Nanobody variants against Leishmania braziliensis alpha-tubulin N-acetyltransferase

A phenylalanine on a strand of alpha-tubulin N-acetyltransferase from Leishmania braziliensis marked the site examined here, its ring lying among leucines, with charged side chains nearby. A series of nanobody variants was ranked against this surface. All structures and binding outcomes described here were computed, and none was measured.

Target sequence: MRLSAQLTNTKLADEEVPELASVPDGVSRWTGADLDRLRSAARRGGVGAEQQDLEQKLCRTIDILGARSQKTQGINAVLTSVARLRESNTFRLYLLTQNHRGVGILKMGVKKLFVTHPVTCGLVEVDPLCVLDFYVDESCQRQGYGKQLYAHMLDAEHVSRPELLAIDRPSDKLLGFMKKHYGLTAYTPQVNKFVVFHGFFGHTTVSERGKLLRTTSPTGAAAAATGTKAKNEMPG

Starting nanobody: QLQLVESGGGLVQAGGSLRLSCTASGSIDIAGWFRQGPGKEREFVAYIGWDDGSTYYADSVKGRFTISRDNAKNTLYLQMNSLKSEDTAVYYCAAMSKGGDRDAVWGKGTRVTVSS

Modelled complex:
Amino acid sequence: MRLSAQLTNTKLADEEVPELASVPDGVSRWTGADLDRLRSAARRGGVGAEQQDLEQKLCRTIDILGARSQKTQGINAVLTSVARLRESNTFRLYLLTQNHRGVGILKMGVKKLFVTHPVTCGLVEVDPLCVLDFYVDESCQRQGYGKQLYAHMLDAEHVSRPELLAIDRPSDKLLGFMKKHYGLTAYTPQVNKFVVFHGFFGHTTVSERGKLLRTTSPTGAAAAATGTKAKNEMPG
Amino acid sequence: QLQLVESGGGLVQAGGSLRLSCTASGSIDIAGWFRQGPGKEREFVAYIGWDDGSTYYADSVKGRFTISRDNAKNTLYLQMNSLKSEDTAVYYCAAMSKGGDRDAVWGKGTRVTVSS
């Protein structure tokens, strides 16, 4: 099951990404449902060779880039694949293409999380949109392509405040990216290894049902809370 | 797929003790207890990191409550000592699964009533 997939993904990471002749360069957005529609369209037409070719090459592109992301992160499980994209109807993949070849991926999805609050230090339940995987091919890391991919995602997701996103196990490189492009640096280490920036918690709204997300800023309390709760900032 | 089943709630006199249990049906990354008193919002009580055993307690229970786990039984515990009337609440087990589905899951809750 997973062991066989890991071995296949290691070899897959070394394969050449196929050309997607019919996908314009730039950023495109794909869901499991989109891939199903492509498969269905390829079978429906008597001359479905172009649709079948696109579907096959797109799925291969996703699996190769997901395997490369896994390899680069040095983790035991693939985070992005066609199969994994179908696991939730909230998952979507932003694909960056250059010269009609996929060169970057950004996987997004909604997760229910327990996260440590930076002031109370207890767990709170949140349902944020999450960055679940972010990879740009090494050959393309010279010039702003990461920013292009991420900014396109923010616009397509209608996210004006990047601090409202949670990030699953970001690398130091991704954290540096968030600092450089969005000024986001402050977070409390989480046992679950998600990063949630402190600004997420400062913007609480009342739901239609009267439930509160936290609205209260601590009164001069950033230093006091830090001093009082310091041992809890390092749960692992 | 992760499911949580609490047990151990009941009626106890102030100053007494009670032990809550929560059995999980899958792999856990972090687990904890929350409670909701009459007319109050659900509040955090304690959590434990499943692999490293790290713990944290809300100030209101620190020194009186102890969170622990049994990896072999895949079970979370809350030992509650020196109980007060304000500890009366429905207690909920909560956890995040360890796998790629790392979603939060709640138990159905177990009622604790502390009589004075």
């Amino acid at each position: 099951m997973r062991l066989s997939a890991q071995l296949t993904n290691t070899k897959l990471a070394d394969e050449e990404v196929p050309e997607l002749a019919s996908v314009p360069d730039g950023v495109s957005r794909w869901t499991g449902a989109d891939l199903d529609r492509l498969r269905s369209a390829a079978r429906r037409g008597g001359v479905g060779a172009e649709q079948q070719d696109l579907e096959q090459k797109l799925c291969r592109t996703i699996d190769i880039l997901g395997a490369r992301s896994q390899k680069t992160q040095g983790i035991n499980a693939v985070l992005t694949s066609v199969a994994r994209l179908r696991e939730s109807n909230t998952f979507r993949l932003y694909l960056l293409t250059q010269n009609h070849r996929g060169v970057g991926i950004l996987k997004m999805g909604v997760k229910k999380l327990f996260v440590t609050h930076p002031v109370t230090c207890g767990l709170v339940e949140v349902d944020p949109l999450c960055v679940l995987d972010f990879y740009v091919d090494e050959s393309c890391q010279r010039q702003g392509y990461g920013k292009q991919l991420y900014a396109h995602m923010l616009d397509a997701e209608h996210v004006s405040r990047p601090e409202l996103l949670a990030i699953d196990r970001p690398s130091d490189k991704l954290l540096g990216f968030m600092k450089k492009h969005y000024g986001l640096t402050a977070y409390t280490p989480q046992v679950n290894k998600f990063v949630v920036f402190h600004g997420f918690f400062g913007h609480t709204t009342v739901s239609e049902r009267g439930k509160l997300l936290r609205t209260t800023s601590p009164t001069g309390a950033a230093a006091a809370a830090t001093g009082t709760k310091a041992k809890n900032e390092m749960p692992g | 797929q992760l499911q949580l089943v609490e047990s151990g709630g009941g009626l106890v006199q102030a100053g007494g003790s009670l032990r809550l249990s929560c059995t999980a049906s899958g792999s856990i990354d972090i687990a904890g207890w929350f409670r909701q008193g009459p007319g109050k919002e659900r509040e955090f009580v304690a959590y434990i990191g499943w692999d490293d055993g790290s713990t944290y307690y809300a100030d209101s229970v620190k020194g009186r409550f102890t969170i622990s786990r049994d990896n072999a039984k895949n079970t979370l515990y809350l030992q509650m000592n020196s109980l007060k009337s304000e500890d009366t609440a429905v207690y909920y087990c909560a956890a995040m699964s360890k796998g790629g589905d790392r979603d939060a899951v709640w138990g159905k809750g177990t009622r604790v009533t502390v009589s004075s």

Residues were numbered sequentially along each chain, without an antibody numbering scheme. At the start, target F114 was surrounded by binder F34, A94, M96, A104 and W106, and target L123 by binder I30, F34, F44 and Y47. Each design was built from and compared with the baseline, the best design up to that point. The edits fell in or beside the nanobody's variable loops, CDR1, CDR2 and CDR3.

The first design combined R102H and A104Y in CDR3 and ranked far lower than the start. Binder R102 had formed a salt bridge with target D168 and a hydrogen bond to the target N192 backbone, while binder A104 had paired backbone to backbone with target K112. The variant could not be placed reliably. Loss of charge or crowding by tyrosine could have been responsible, but the effects could not be separated.

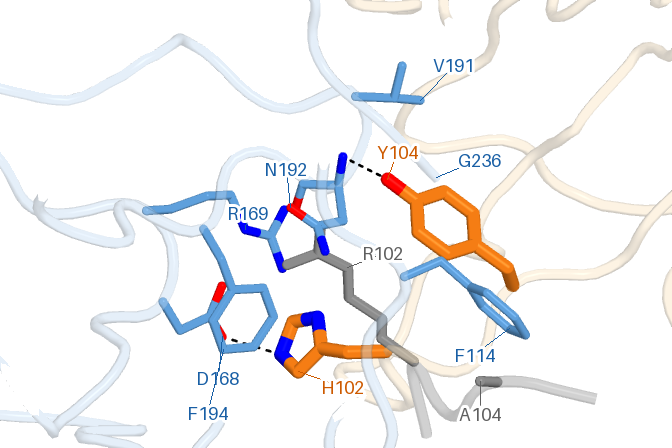
R102H and A104Y near target F114, D168, R169 and N192, with old side chains gray, new ones orange and target residues blue. Only one of the repeated predictions is pictured each time, with dashes for its possible hydrogen bonds; the text follows the consensus of the predictions, so the two can differ.

S54Y in CDR2, together with R102W, gave a large predicted loss. Binder S54 had only grazed target V191, whereas binder R102 had both made polar contacts and rested against target F194. No dependable binding arrangement emerged, leaving it unclear which aromatic replacement mattered.

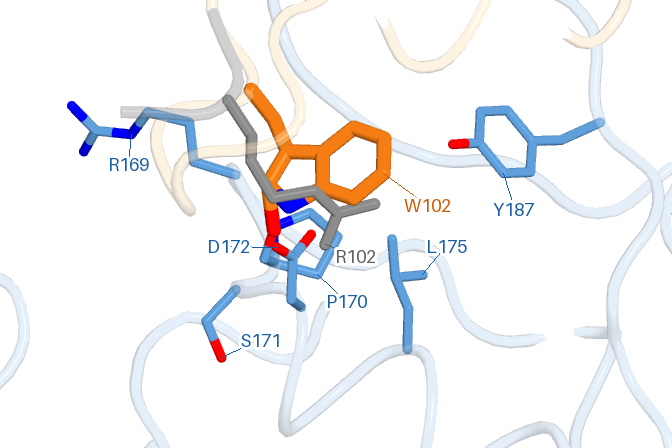
R102W near target R169, P170 and Y187, with the old binder overlaid on the new pose.

With Y47W at the edge of CDR2 and A104M, the ranking stayed about the same. The nanobody shifted: binder position 47 moved from target L123 to V191, and binder M104 still touched target F114 but lacked the backbone bond to target K112. Binder D29 gained a salt bridge with target K193 as binder F34 and A94 left target F114. These changes apparently cancelled out, and neither edit was kept.

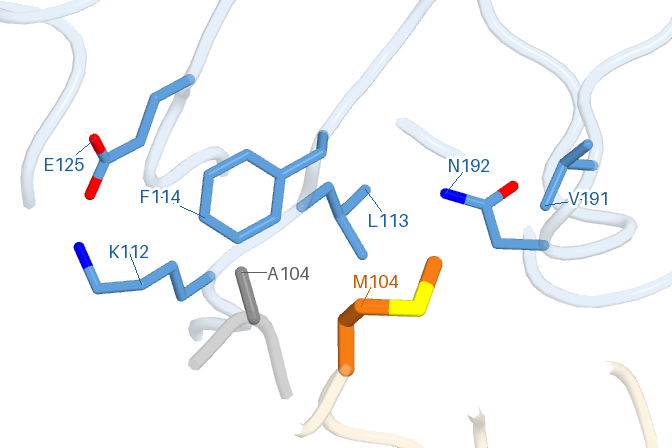
A104M beside target K112, L113 and F114.

Y56T, at the far end of CDR2, was predicted to diminish binding sharply. The tyrosine had hydrogen-bonded to the backbone of target T120 and lain across target C121 and G122. With threonine, the nanobody's position became uncertain. A glycine leaves the backbone exposed to a flat ring, and the short, branched replacement probably could neither cover this surface nor reach it with its hydroxyl.

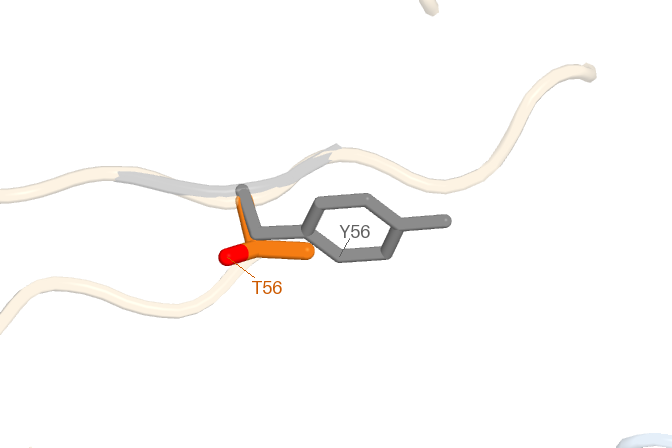
Y56T with the old binder overlaid on the new pose and no target residue near enough to be drawn.

The design carrying S54K and the CDR3 edit D103F was expected to be a much weaker binder. Binder D103 had hydrogen-bonded to the target K112 backbone, and binder S54 had made little contact. Both edits made the nanobody more positive, which might suit a lysine-bearing site poorly, but no trustworthy complex was available to support that reading.

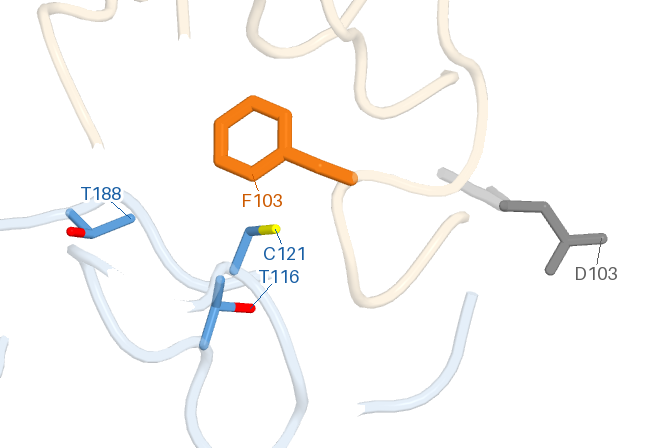
D103F with target T116, C121 and T188, the old binder superimposed on the new pose.

When Y56I was paired with D101E in CDR3, the modelled interaction got weaker, and the new contacts could not be assigned. Isoleucine lacked the ring and hydroxyl that tyrosine had offered target T120 to G122, while glutamate preserved a negative charge that had sat near target E87. The result was consistent with a need for binder Y56, without isolating it.

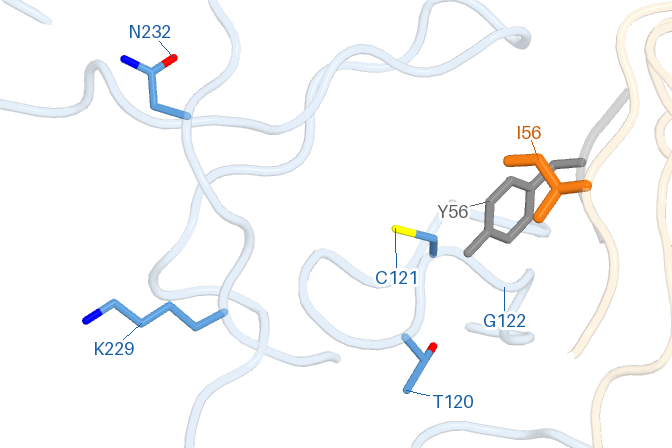
Y56I near target T120, C121 and G122.

G49V in CDR2 and G100P in CDR3 together produced a large predicted gain. Valine packed against target V191, which glycine had scarcely reached, and the nanobody shifted, with binder D29 also meeting that residue. Proline gave up the backbone hydrogen bond from binder G100 to target K111 and had no consistent partner. Better nonpolar packing and a stiffer CDR3 were both plausible contributions. Both edits entered the baseline.

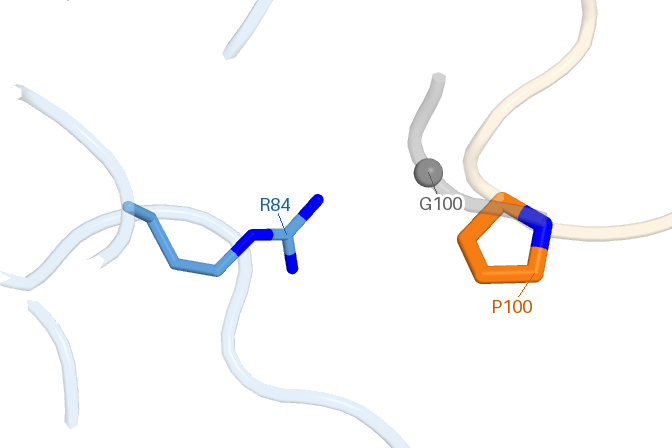
G100P shown with target R84.

On this new baseline, M96W in CDR3 ranked far lower. Methionine had fitted among target L113, F114 and N192, and the tryptophan variant had no well-defined placement. The space probably suited a flexible, unbranched side chain and could not accept a rigid double ring.

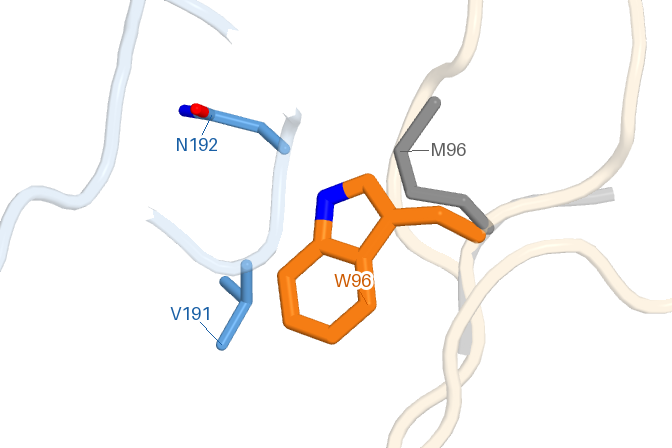
M96W near target V191 and N192, with the old binder laid over the new pose.

D103Y was predicted to boost binding slightly. In the baseline, binder D103 had formed a salt bridge with target K111; tyrosine only brushed target K112, while binder P100 gained contact with target A77. The tyrosine's own contacts did not explain the gain, which may have come from a small adjustment of the loop. The edit was carried forward.

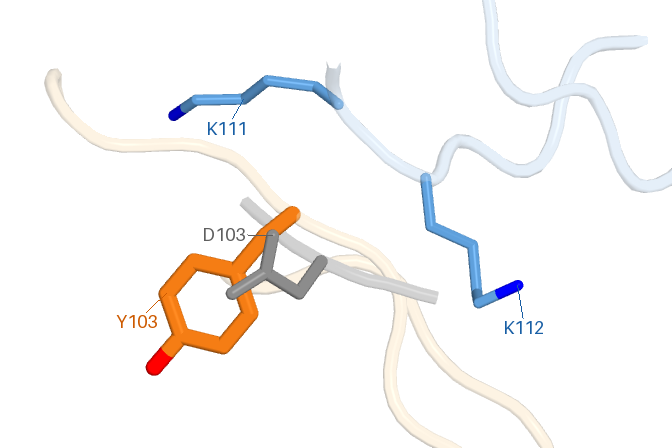
D103Y beside target K111 and K112.

G99W in CDR3 left the modelled interaction essentially unchanged. Where glycine had hardly met target R169, tryptophan lay against target I75, A77, L79 and R169. However, binder D101 lost its salt bridge to target K111, backbone bonds to that lysine were rearranged, and binder I30 left target V191. The added packing seemed to be offset by these changes, and glycine was retained.

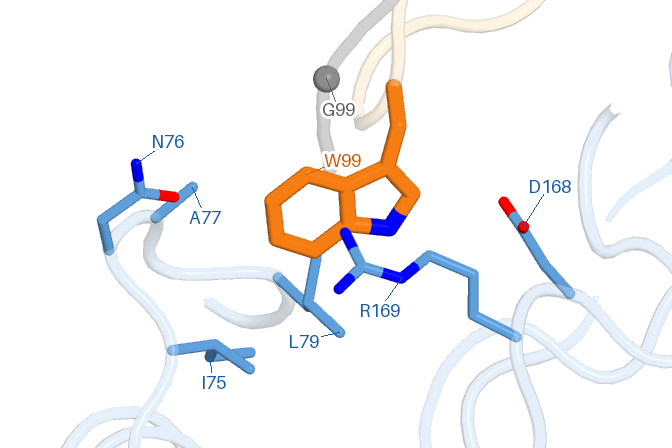
G99W among target I75, A77, L79 and R169.

The combination of D51S in CDR2 and A104G ranked higher and became the baseline. Neither aspartate nor serine at binder position 51 had a lasting target contact. Glycine gave up alanine's packing against target K112, L113 and F114 but kept the backbone bond to K112, and binder W106 now leaned on that lysine. Removing the methyl group may have let the chains settle together, although an indirect benefit from the lost negative charge was also possible.

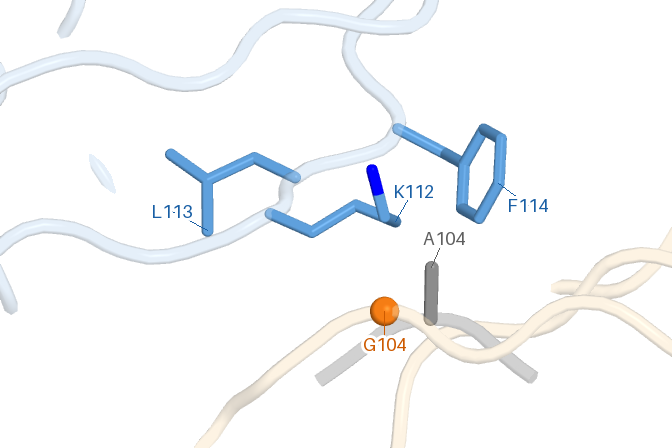
A104G alongside target K112, L113 and F114.

I30W in CDR1 with V105L at the end of CDR3 made the modelled interaction much weaker. Tryptophan kept isoleucine's contact with target V191 and also reached target L123, but binder F34 and F44 lost their hold on L123, and F44 left target G122 as well. Binder position 105 remained peripheral. The larger ring may have displaced the framework phenylalanines from their nonpolar patch.

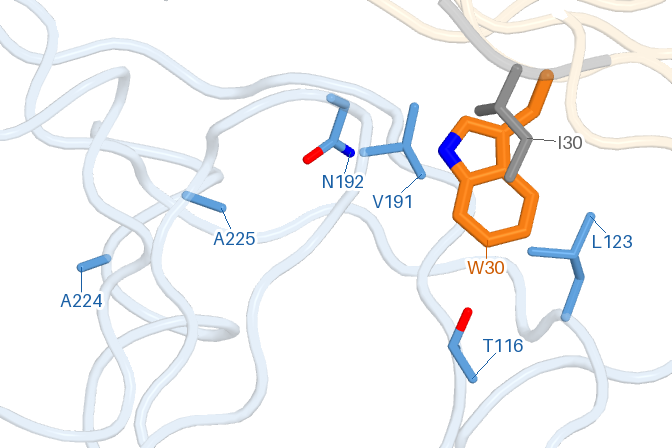
I30W near target L123, V191 and N192.

Pairing V105L instead with A95V in CDR3 brought no clear predicted gain or loss. Both positions only skimmed target F114 before and after, and binder D29 moved from target V191 to N192. Neither edit was adopted. The tolerance of leucine here pointed to I30W as the likelier cause of the preceding loss.

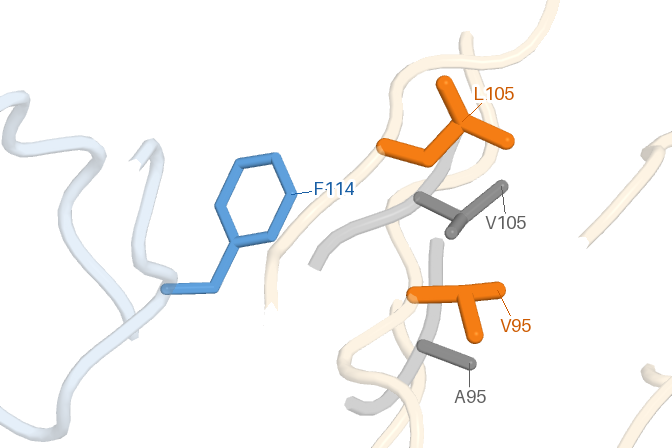
V105L and A95V shown with target F114.

R102W alone ranked about level with the baseline and was not retained. Arginine here had no salt bridge to target D168 and sat near the like charge of target R169. Tryptophan lost the hydrogen bond to the target N192 backbone, kept its own backbone bond to target K111, and spread over target R169, N192, K193 and F194. Packing apparently compensated for the polar contact. The earlier loss with this edit may therefore have reflected S54Y or the starting pose, in which the salt bridge was present.

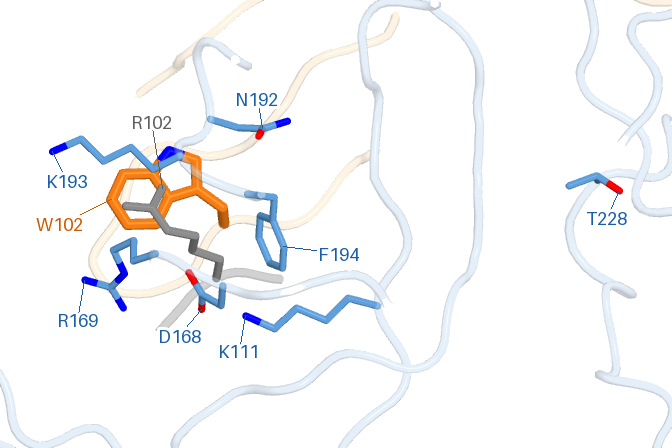
R102W among target K111, R169, N192, K193 and F194.

The Y47V design was expected to bind about as well as the baseline. Valine maintained the contact with target L123, suggesting that a smaller nonpolar side chain sufficed there. Elsewhere, binder Y56 gained packing against target T120 and binder I30 lost target V191. The baseline kept its tyrosine.

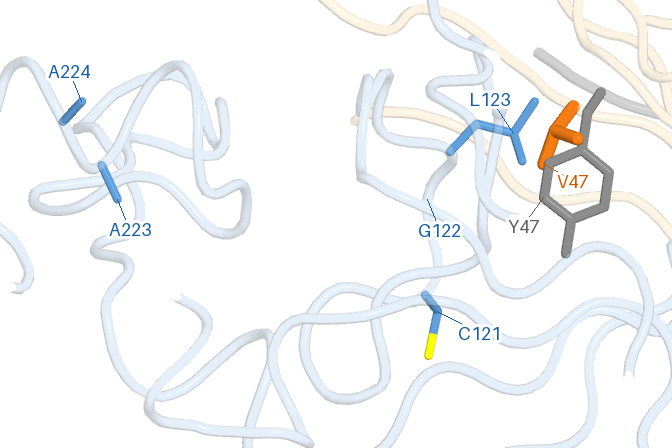
Y47V beside target C121, G122 and L123.

A design with V49H and M96T showed a large predicted loss. Histidine still met target V191, but threonine retained only target N192, losing methionine's contacts with target L113 and F114. Binder R42 also came near the like charge of target K211. Uncovering the nonpolar strand residues was a reasonable explanation, though the more polar histidine could have contributed.

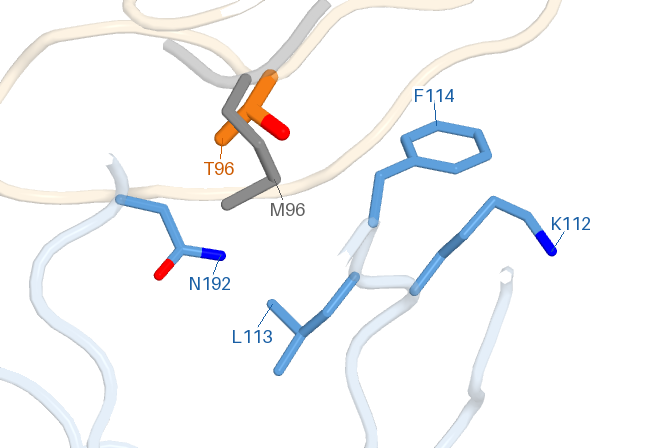
M96T near target L113, F114 and N192.

M96W combined with G104L was predicted to diminish binding greatly. Binder M96 had nestled against target L113 and F114, with binder G104 bonded to the adjacent target K112 backbone. Enlarging both left no reliable complex. Because M96W alone had already ranked far lower, the result said little about leucine itself.

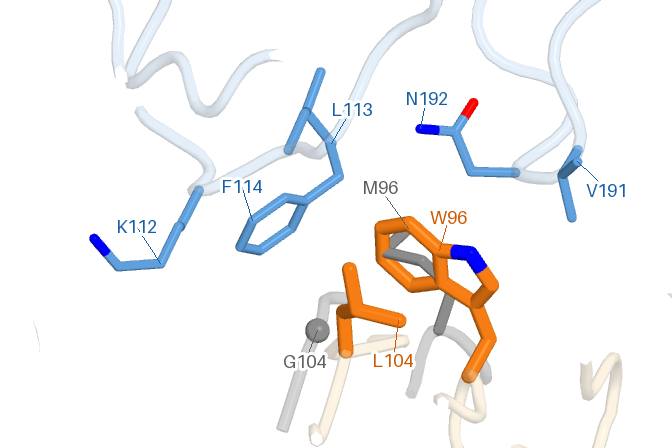
M96W and G104L with target K112, L113, F114 and N192.

The best design overall carried G49V, D51S, G100P, D103Y and A104G. It ranked far higher than the start, and its interface was predicted with confidence.

Final nanobody: QLQLVESGGGLVQAGGSLRLSCTASGSIDIAGWFRQGPGKEREFVAYIVWSDGSTYYADSVKGRFTISRDNAKNTLYLQMNSLKSEDTAVYYCAAMSKGPDRYGVWGKGTRVTVSS

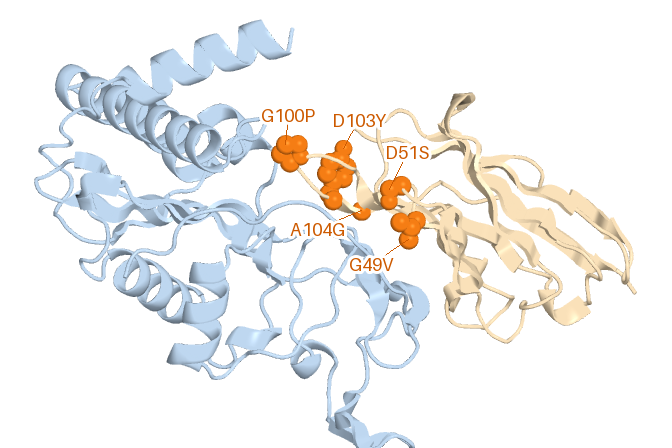
The whole final complex, with the target pale blue, the binder pale orange and side chains differing from the start as orange spheres.

Taken together, the predictions favored close nonpolar coverage of target F114, L123 and V191. Binder F34, A94, M96 and W106 enclosed the phenylalanine, binder F34, F44 and Y47 covered the leucine, and binder D29, I30 and V49 met the valine. Single edits gave the clearest support to a flexible methionine at binder position 96 and a tyrosine at 56, lying over target C121 and G122. Polar contacts bordered this core: binder D101 formed salt bridges with target R84 and K111, binder W106 hydrogen-bonded to target E125, and binder G104 paired with the target K112 backbone.

On the binder, the predictions also favored valine at 49 with proline at 100, and serine at 51 with glycine at 104, each supported only as a pair, along with a slight preference for tyrosine at 103. Position 47 accepted a smaller nonpolar residue, and 99 and 102 accepted tryptophan in the later baselines without benefit. The edits to avoid were replacement of Y56 with a short branched residue, tryptophan at 96 and, less certainly, threonine at 96 or tryptophan at 30. Added bulk was not favored when it came at the cost of existing packing on target F114 and L123.